The binder covers a largely hydrophobic surface of a bacterial PadR-family transcription regulator's N-terminal domain, formed by two helices and nearby loops. The structures here are models, so every effect on binding is a prediction, not a measurement.

Target: MKPFNIEISNLSKNCNEALILAILSEEKKHGYQIALEVEERSGGMFKFNHGTLYPILHKLEKDGLVTGTWEEESIKRKRKYYSLSNKGKEYLAGQQAGWQNFFRAFFEIMGKGIR

The starting design, an 83-residue minibinder: SMSREELRRQAFLFFLAQLNRGPGGDLEELRRDPPSFDESEAYILEVKPELPPEERRRLAEAMQRVREAFLAMVEAERRRAAQ

In silico complex, binder last:
Amino acid sequence: MKPFNIEISNLSKNCNEALILAILSEEKKHGYQIALEVEERSGGMFKFNHGTLYPILHKLEKDGLVTGTWEEESIKRKRKYYSLSNKGKEYLAGQQAGWQNFFRAFFEIMGKGIR
Amino acid sequence: SMSREELRRQAFLFFLAQLNRGPGGDLEELRRDPPSFDESEAYILEVKPELPPEERRRLAEAMQRVREAFLAMVEAERRRAAQ
Repeated sequence: MKPFNIEISNLSKNCNEALILAILSEEKKHGYQIALEVEERSGGMFKFNHGTLYPILHKLEKDGLVTGTWEEESIKRKRKYYSLSNKGKEYLAGQQAGWQNFFRAFFEIMGKGIR
Repeated sequence: SMSREELRRQAFLFFLAQLNRGPGGDLEELRRDPPSFDESEAYILEVKPELPPEERRRLAEAMQRVREAFLAMVEAERRRAAQ
């Protein structure tokens, strides 16, 4: 598997997508669960509100990286759950490798005292 | 207190998270109107209220260095592409 290069100009967008895909790698979740887990696992560093989260989920679904399904929670309640597609799993693996390489290279440069 | 390696790791993560919390997350806005030292300290305090004040200031300073290195990388990439 080839590392996926992180584009510097789109750093924050790639970070948000990677976080959501990583949360979904364990099991399907509805949007509220995704937001809670990102906040909890990051110790509050990263937060998604409704205005940020759902547009990203919609884009990921449109790009075929996640699949949305409606499931009944109770007699009168349905919730949309998101899960990784096979394409999403491959994309996530490339993202993880790309972030690891970027992080390593970035701090190697800082460690050498670039000025 | 954080080791040098842990400090750098945390500074990078806080830098990314701060970008993702702001409207846009635009690199041009980051260059023109970067988060102030006080804004970075306030953000660290929100996330890690247990961090001693000295370590919080140390982390905020490291975030500044990370931002400067990141913007230097962006500028170097732009110069190379313009050739």

Each variant is compared with the baseline, the best design so far. Edited residues belong to the binder, and their contact partners to the target.

The first edit is N20Q, in helix 1. The starting design has no reliable placement, so N20 has no contacts to read. Computed binding goes up, and this variant becomes the baseline. Q20 lies against F46 and hydrogen-bonds to N16 and the backbone of K47. Its extra methylene probably brings the amide within reach of both partners.

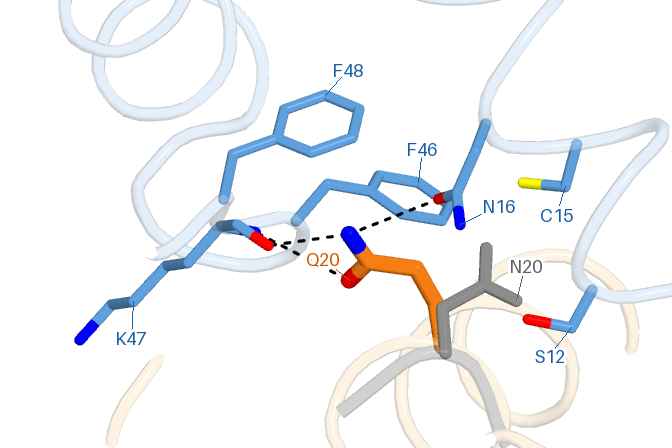
N20Q near target N16, F46 and K47, with the old side chain gray, the new one orange and target residues blue. Only one of the repeated predictions is pictured each time, with dashes for its possible hydrogen bonds; the discussion ignores those that don't recur across predictions.

Next comes F12N+R21Q+R65W. F12 nestles among W99, F102, F103 and F107, R21 hydrogen-bonds to the G44 backbone beside K47, and R65 in helix 4 touches I114. The combination is predicted to diminish binding sharply, leaving no dependable pose. A polar asparagine seems ill suited to that aromatic cluster, though any of the edits could contribute.

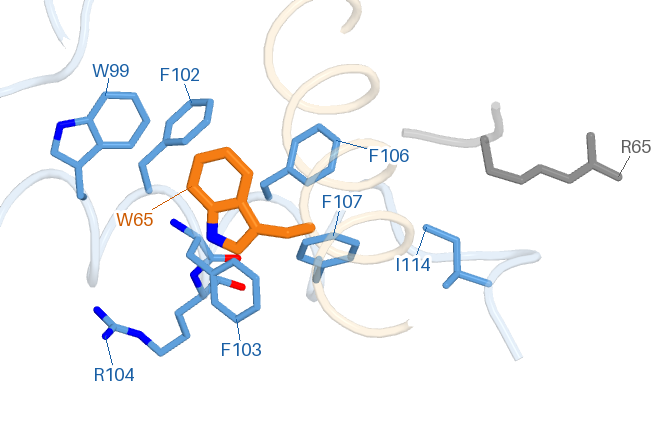
R65W overlaid on the baseline pose, near target F106, F107 and I114.

In L16T+R58M+E61A, the original leucine contacts L11, F46 and W99, while in helix 4, R58 hydrogen-bonds to the R115 backbone and E61 grazes R115. Computed binding goes down, and the placement becomes uncertain. Threonine may be too short and polar to replace leucine, but the lost arginine could matter too.

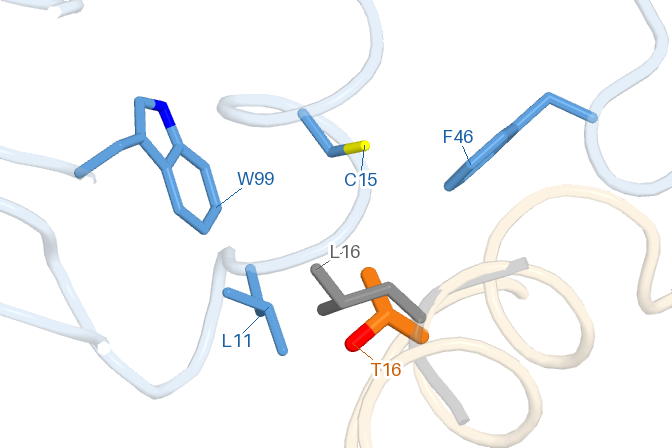
L16T with target L11, C15, F46 and W99.

A17R replaces a helix 1 alanine that rests against M45 and F46. Predicted binding falls steeply, with no credible pose. This edit stands alone, suggesting that the spot lacks room for a long, charged side chain.

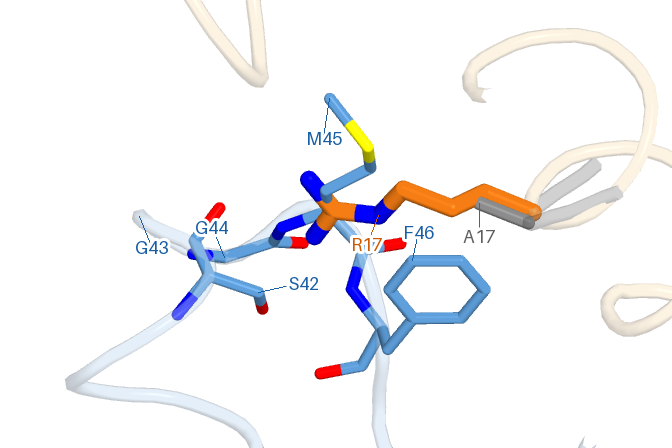
A17R overlaid on the baseline pose, near target G44, M45 and F46.

F12Y adds a hydroxyl to the ring lying among W99, F102, F103 and F107. It is predicted to diminish binding greatly, and the binder no longer docks reliably. The hydroxyl may crowd the cluster or be buried without a hydrogen-bond partner.

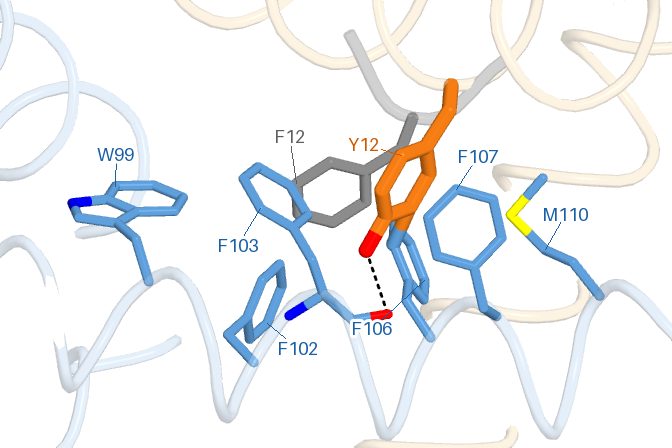
F12Y amid target W99, F102, F103 and F107.

R4F+F15I+A17I alters helix 1, where R4 touches R115, F15 brushes L11 and A17 meets M45 and F46. Computed binding drops a long way, and no clear pose emerges. Crowding at position 17 would fit the arginine result, although isoleucine is not tested alone.

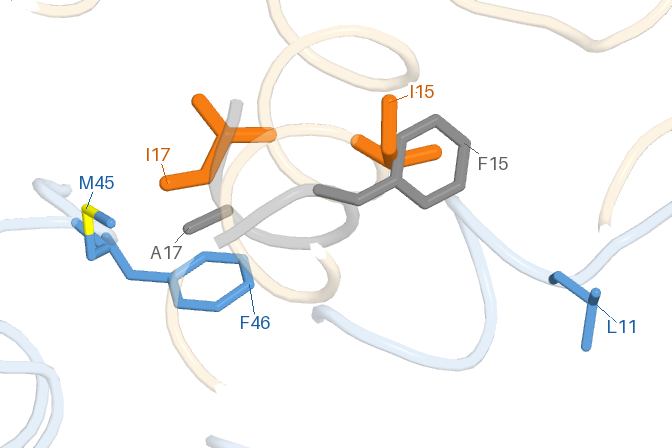
A17I and F15I beside target L11, M45 and F46.

F70I changes a helix 4 ring that contacts L11, F102 and F106. The edit is predicted to boost binding substantially and joins N20Q in the baseline. I70 touches I8, L11 and F106, while the binder's Q20 slips away from F46. A compact, branched side chain may let helix 4 settle more comfortably while keeping the contact hydrophobic.

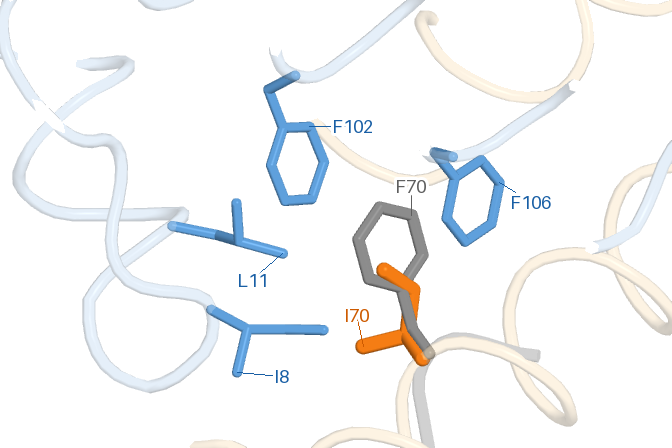
F70I among target I8, L11, F102 and F106.

V47E+A69I+M73F spans helices 3 and 4. V47 sits against G44 and M45, A69 against F106 and M110, and M73 against I8 and F106. Computed binding goes far down, and the pose is unresolved. Charge beside M45 or added bulk around F106 could each be responsible.

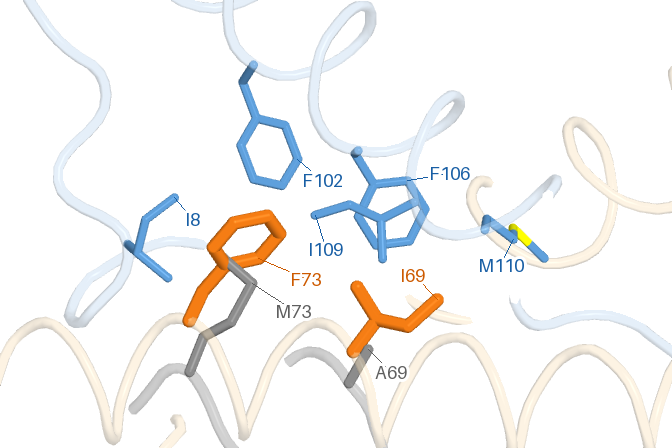
M73F and A69I near target I8, F106 and M110.

With F12S+L16P+R21N, the edits fall on F12 in the aromatic cluster, L16 against L11, C15, F46 and W99, and R21 at the G44 backbone. Predicted binding is much weaker, with no trustworthy placement. Serine probably leaves a cavity, and proline, lacking a backbone NH, may disrupt helix 1.

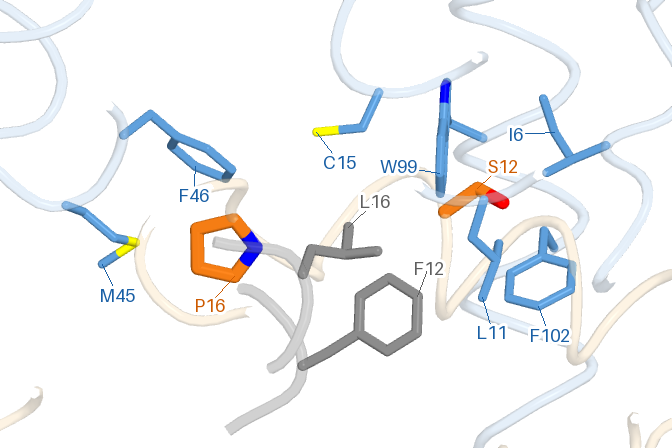
F12S and L16P overlaid on the baseline pose, near target L11, F46, W99 and F102.

R8N+F12W+L13V also changes helix 1. R8 lies along F107, G111 and I114 and hydrogen-bonds to the G111 backbone, F12 occupies the cluster, and L13 touches M45. Together the edits are predicted to diminish binding severely, and docking becomes unreliable. Tryptophan may be too large, though the two shortened side chains cloud that reading.

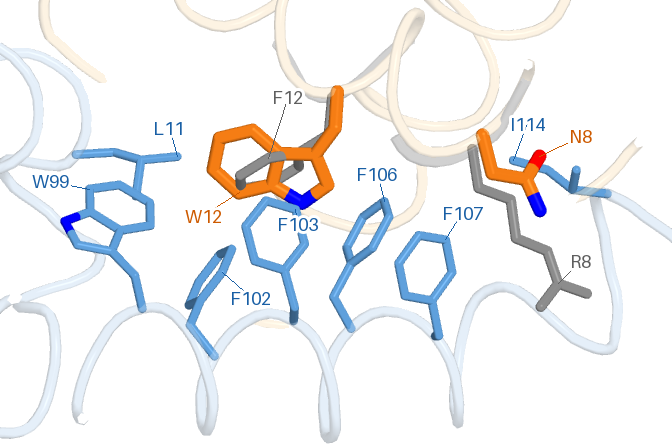
F12W and R8N with target W99, F103, F107 and I114.

R8E+R21P+E46R replaces the arginines bonded to the G111 and G44 backbones, along with a helix 3 glutamate that forms a salt bridge with K47. Computed binding goes down markedly. E8 keeps only F107, P21 touches T52, and R46 finds no lasting partner. The binder's Q20 and R58 also lose their hydrogen bonds to the target backbone. The loss of so much polar anchoring plausibly explains the drop.

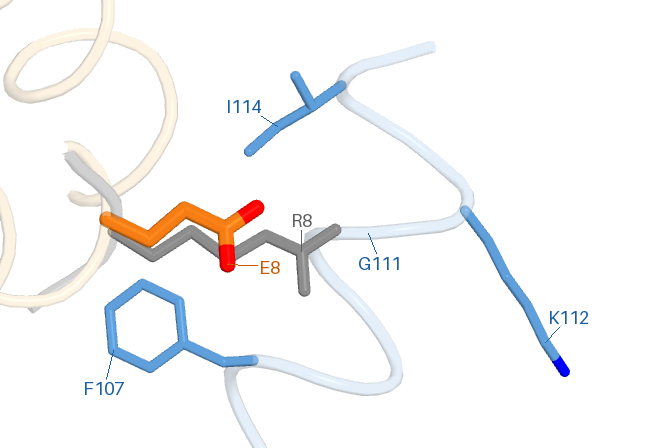
R8E near target F107, G111 and I114.

A17L+R21Y+I70F changes the alanine against M45 and F46, the arginine at G44, and the isoleucine against I8, L11 and F106. Predicted binding plunges, and no pose is convincing. Enlarging position 17 and undoing the favorable F70I are both likely costs, which this variant cannot separate.

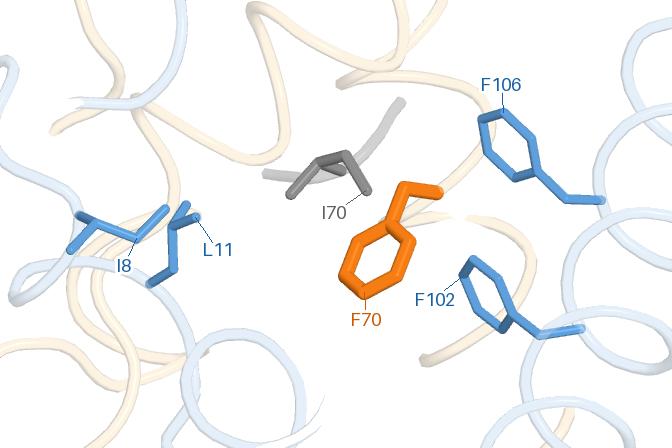
I70F with target I8, L11, F102 and F106.

R8Y swaps out the arginine that runs along F107 and I114 to the G111 backbone. Computed binding declines steeply. Y8 contacts F107, M110 and I114 but lacks the hydrogen bond. Elsewhere, the binder's F12 loses F107 and its R21 loses the G44 bond, so the rigid ring may push helix 1 out of position.

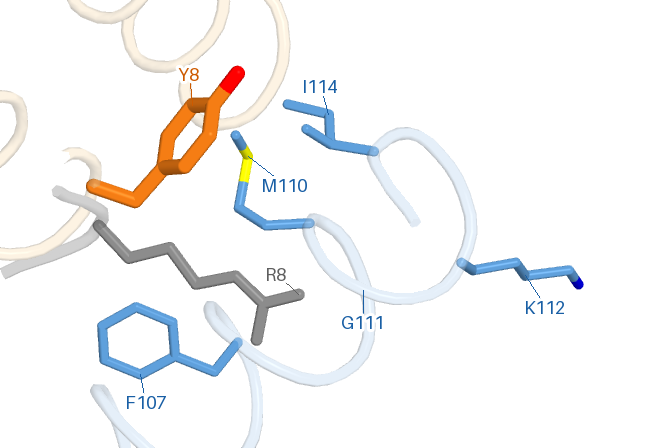
R8Y beside target F107, M110, G111 and I114.

R8Q+F12L+Y43L replaces that same arginine, the phenylalanine in the cluster, and a helix 3 tyrosine that hydrogen-bonds to the M45 backbone. The set is predicted to boost binding, and all three edits enter the baseline. Q8 touches M110, L12 fits against F102, F103, F106 and F107, and L43 has no consistent contact. The binder's L16 gains F103, and its L19 gains L11 and a backbone hydrogen bond to S12, although some contacts with C15, I114 and R115 disappear. Leucine may let helix 1 seat more closely, but no edit can take sole credit. The bonds to G111 and M45 from the replaced side chains appear dispensable here.

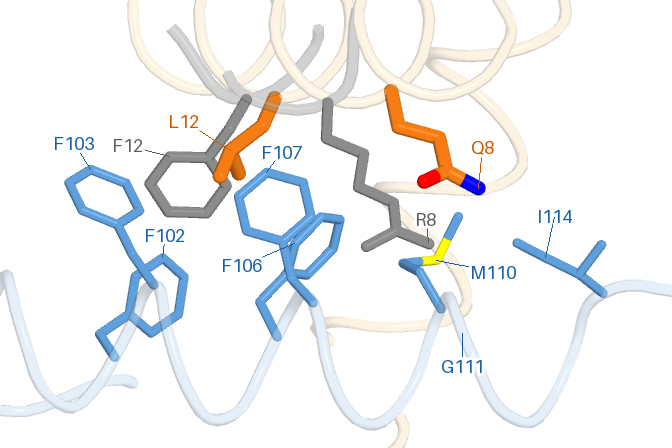
F12L and R8Q with target F102, F103, F106, F107 and M110.

R4E reverses the charge of a residue that only skims I114 and R115. Computed binding is essentially unchanged, and the baseline stays. E4 makes no persistent contact, suggesting that this edge contributes little.

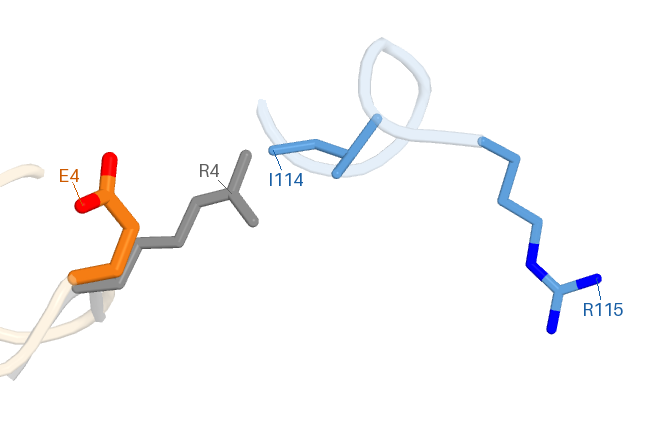
R4E near target I114 and R115.

In L51I+R67T+M73L, the loop residue L51 and helix 4's R67 have no regular partners, whereas M73 reaches F102, A105, F106 and I109. The variant is predicted to diminish binding. I51 and T67 remain out of contact, L73 retains only F106, and the binder's L27 loses its backbone hydrogen bond with S9. Methionine's longer reach is the likeliest loss, though effects on the binder's fold remain possible.

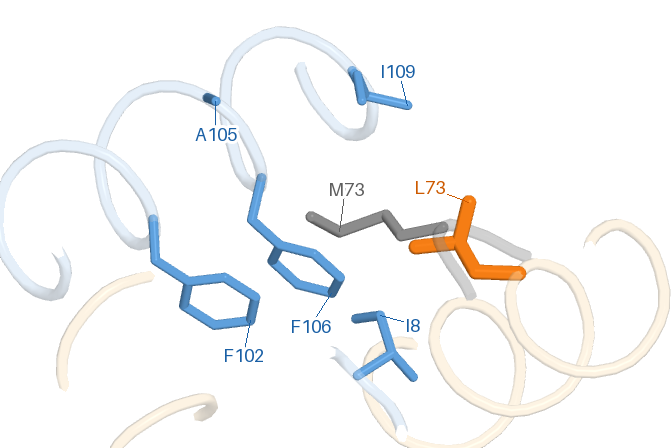
M73L beside target F102, A105, F106 and I109.

F14W+A17L+E46N changes F14 against M45, A17 against M45 and F46, and the glutamate paired with K47. Computed binding falls heavily, with no settled pose. Extra bulk around M45 and removal of the salt bridge may both contribute.

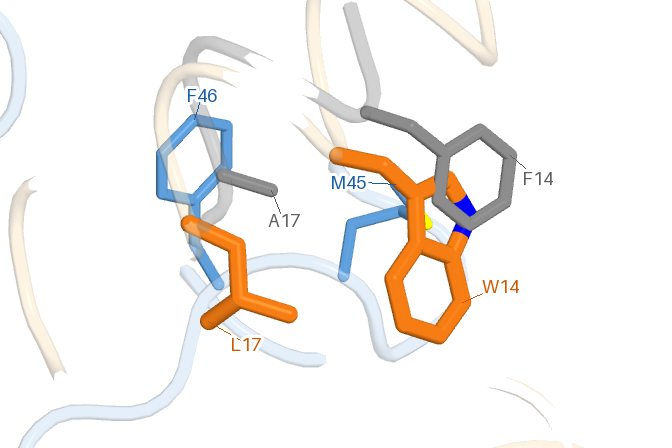
A17L and F14W at target M45 and F46.

R9E replaces a helix 1 arginine in glancing contact with F107. Predicted binding holds about level, so the edit is not kept. E9 rests against F107, but that added contact brings no evident benefit.

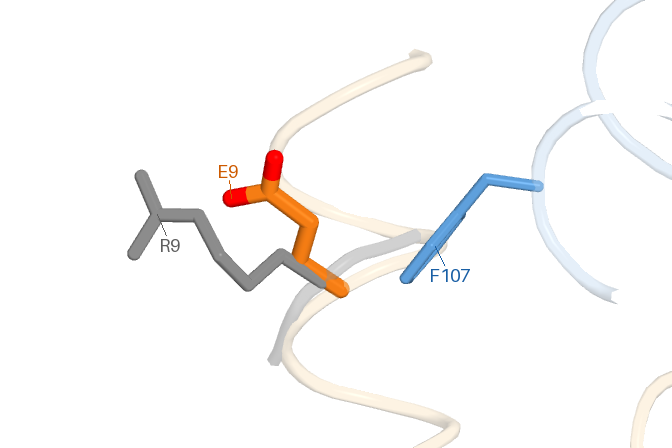
R9E next to target F107.

The best design overall carries R8Q+F12L+N20Q+Y43L+F70I. It has a confidently modeled interface and is predicted to bind far better than the start.

Its sequence: SMSREELQRQALLFFLAQLQRGPGGDLEELRRDPPSFDESEALILEVKPELPPEERRRLAEAMQRVREAILAMVEAERRRAAQ

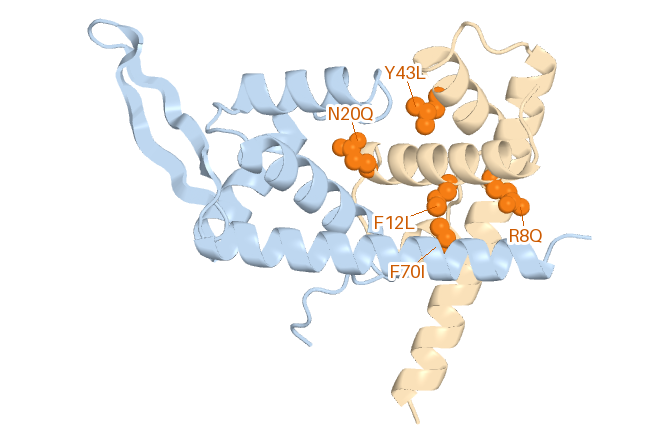
The final complex, with the target pale blue, the binder pale orange and side chains changed from the start as orange spheres.

The predictions favor well-fitted hydrophobic side chains over the target's aromatic surface. Binder L12 and L16 cover the area around W99, F102, F103, F106 and F107, while V66, A69, I70 and M73 gather around F106. Position 12 accommodates leucine or phenylalanine, position 70 prefers isoleucine to phenylalanine, and position 73 seems to benefit from methionine's reach. At the target's M45 and F46, the models favor a small alanine at binder position 17, with L13, F14 and V47 also covering M45.

Polar groups appear useful where they have specific partners: binder Q20 with N16 and the K47 backbone, R21 with the G44 and M45 backbones, and E46 with the K47 side chain. Of these, only Q20 is tested alone. Charge reversal at position 4 or 9 makes little predicted difference. The models argue against polar or larger residues at 12, bulk at 17 and tyrosine at 8, and probably against proline in helix 1 or a positive charge at 46.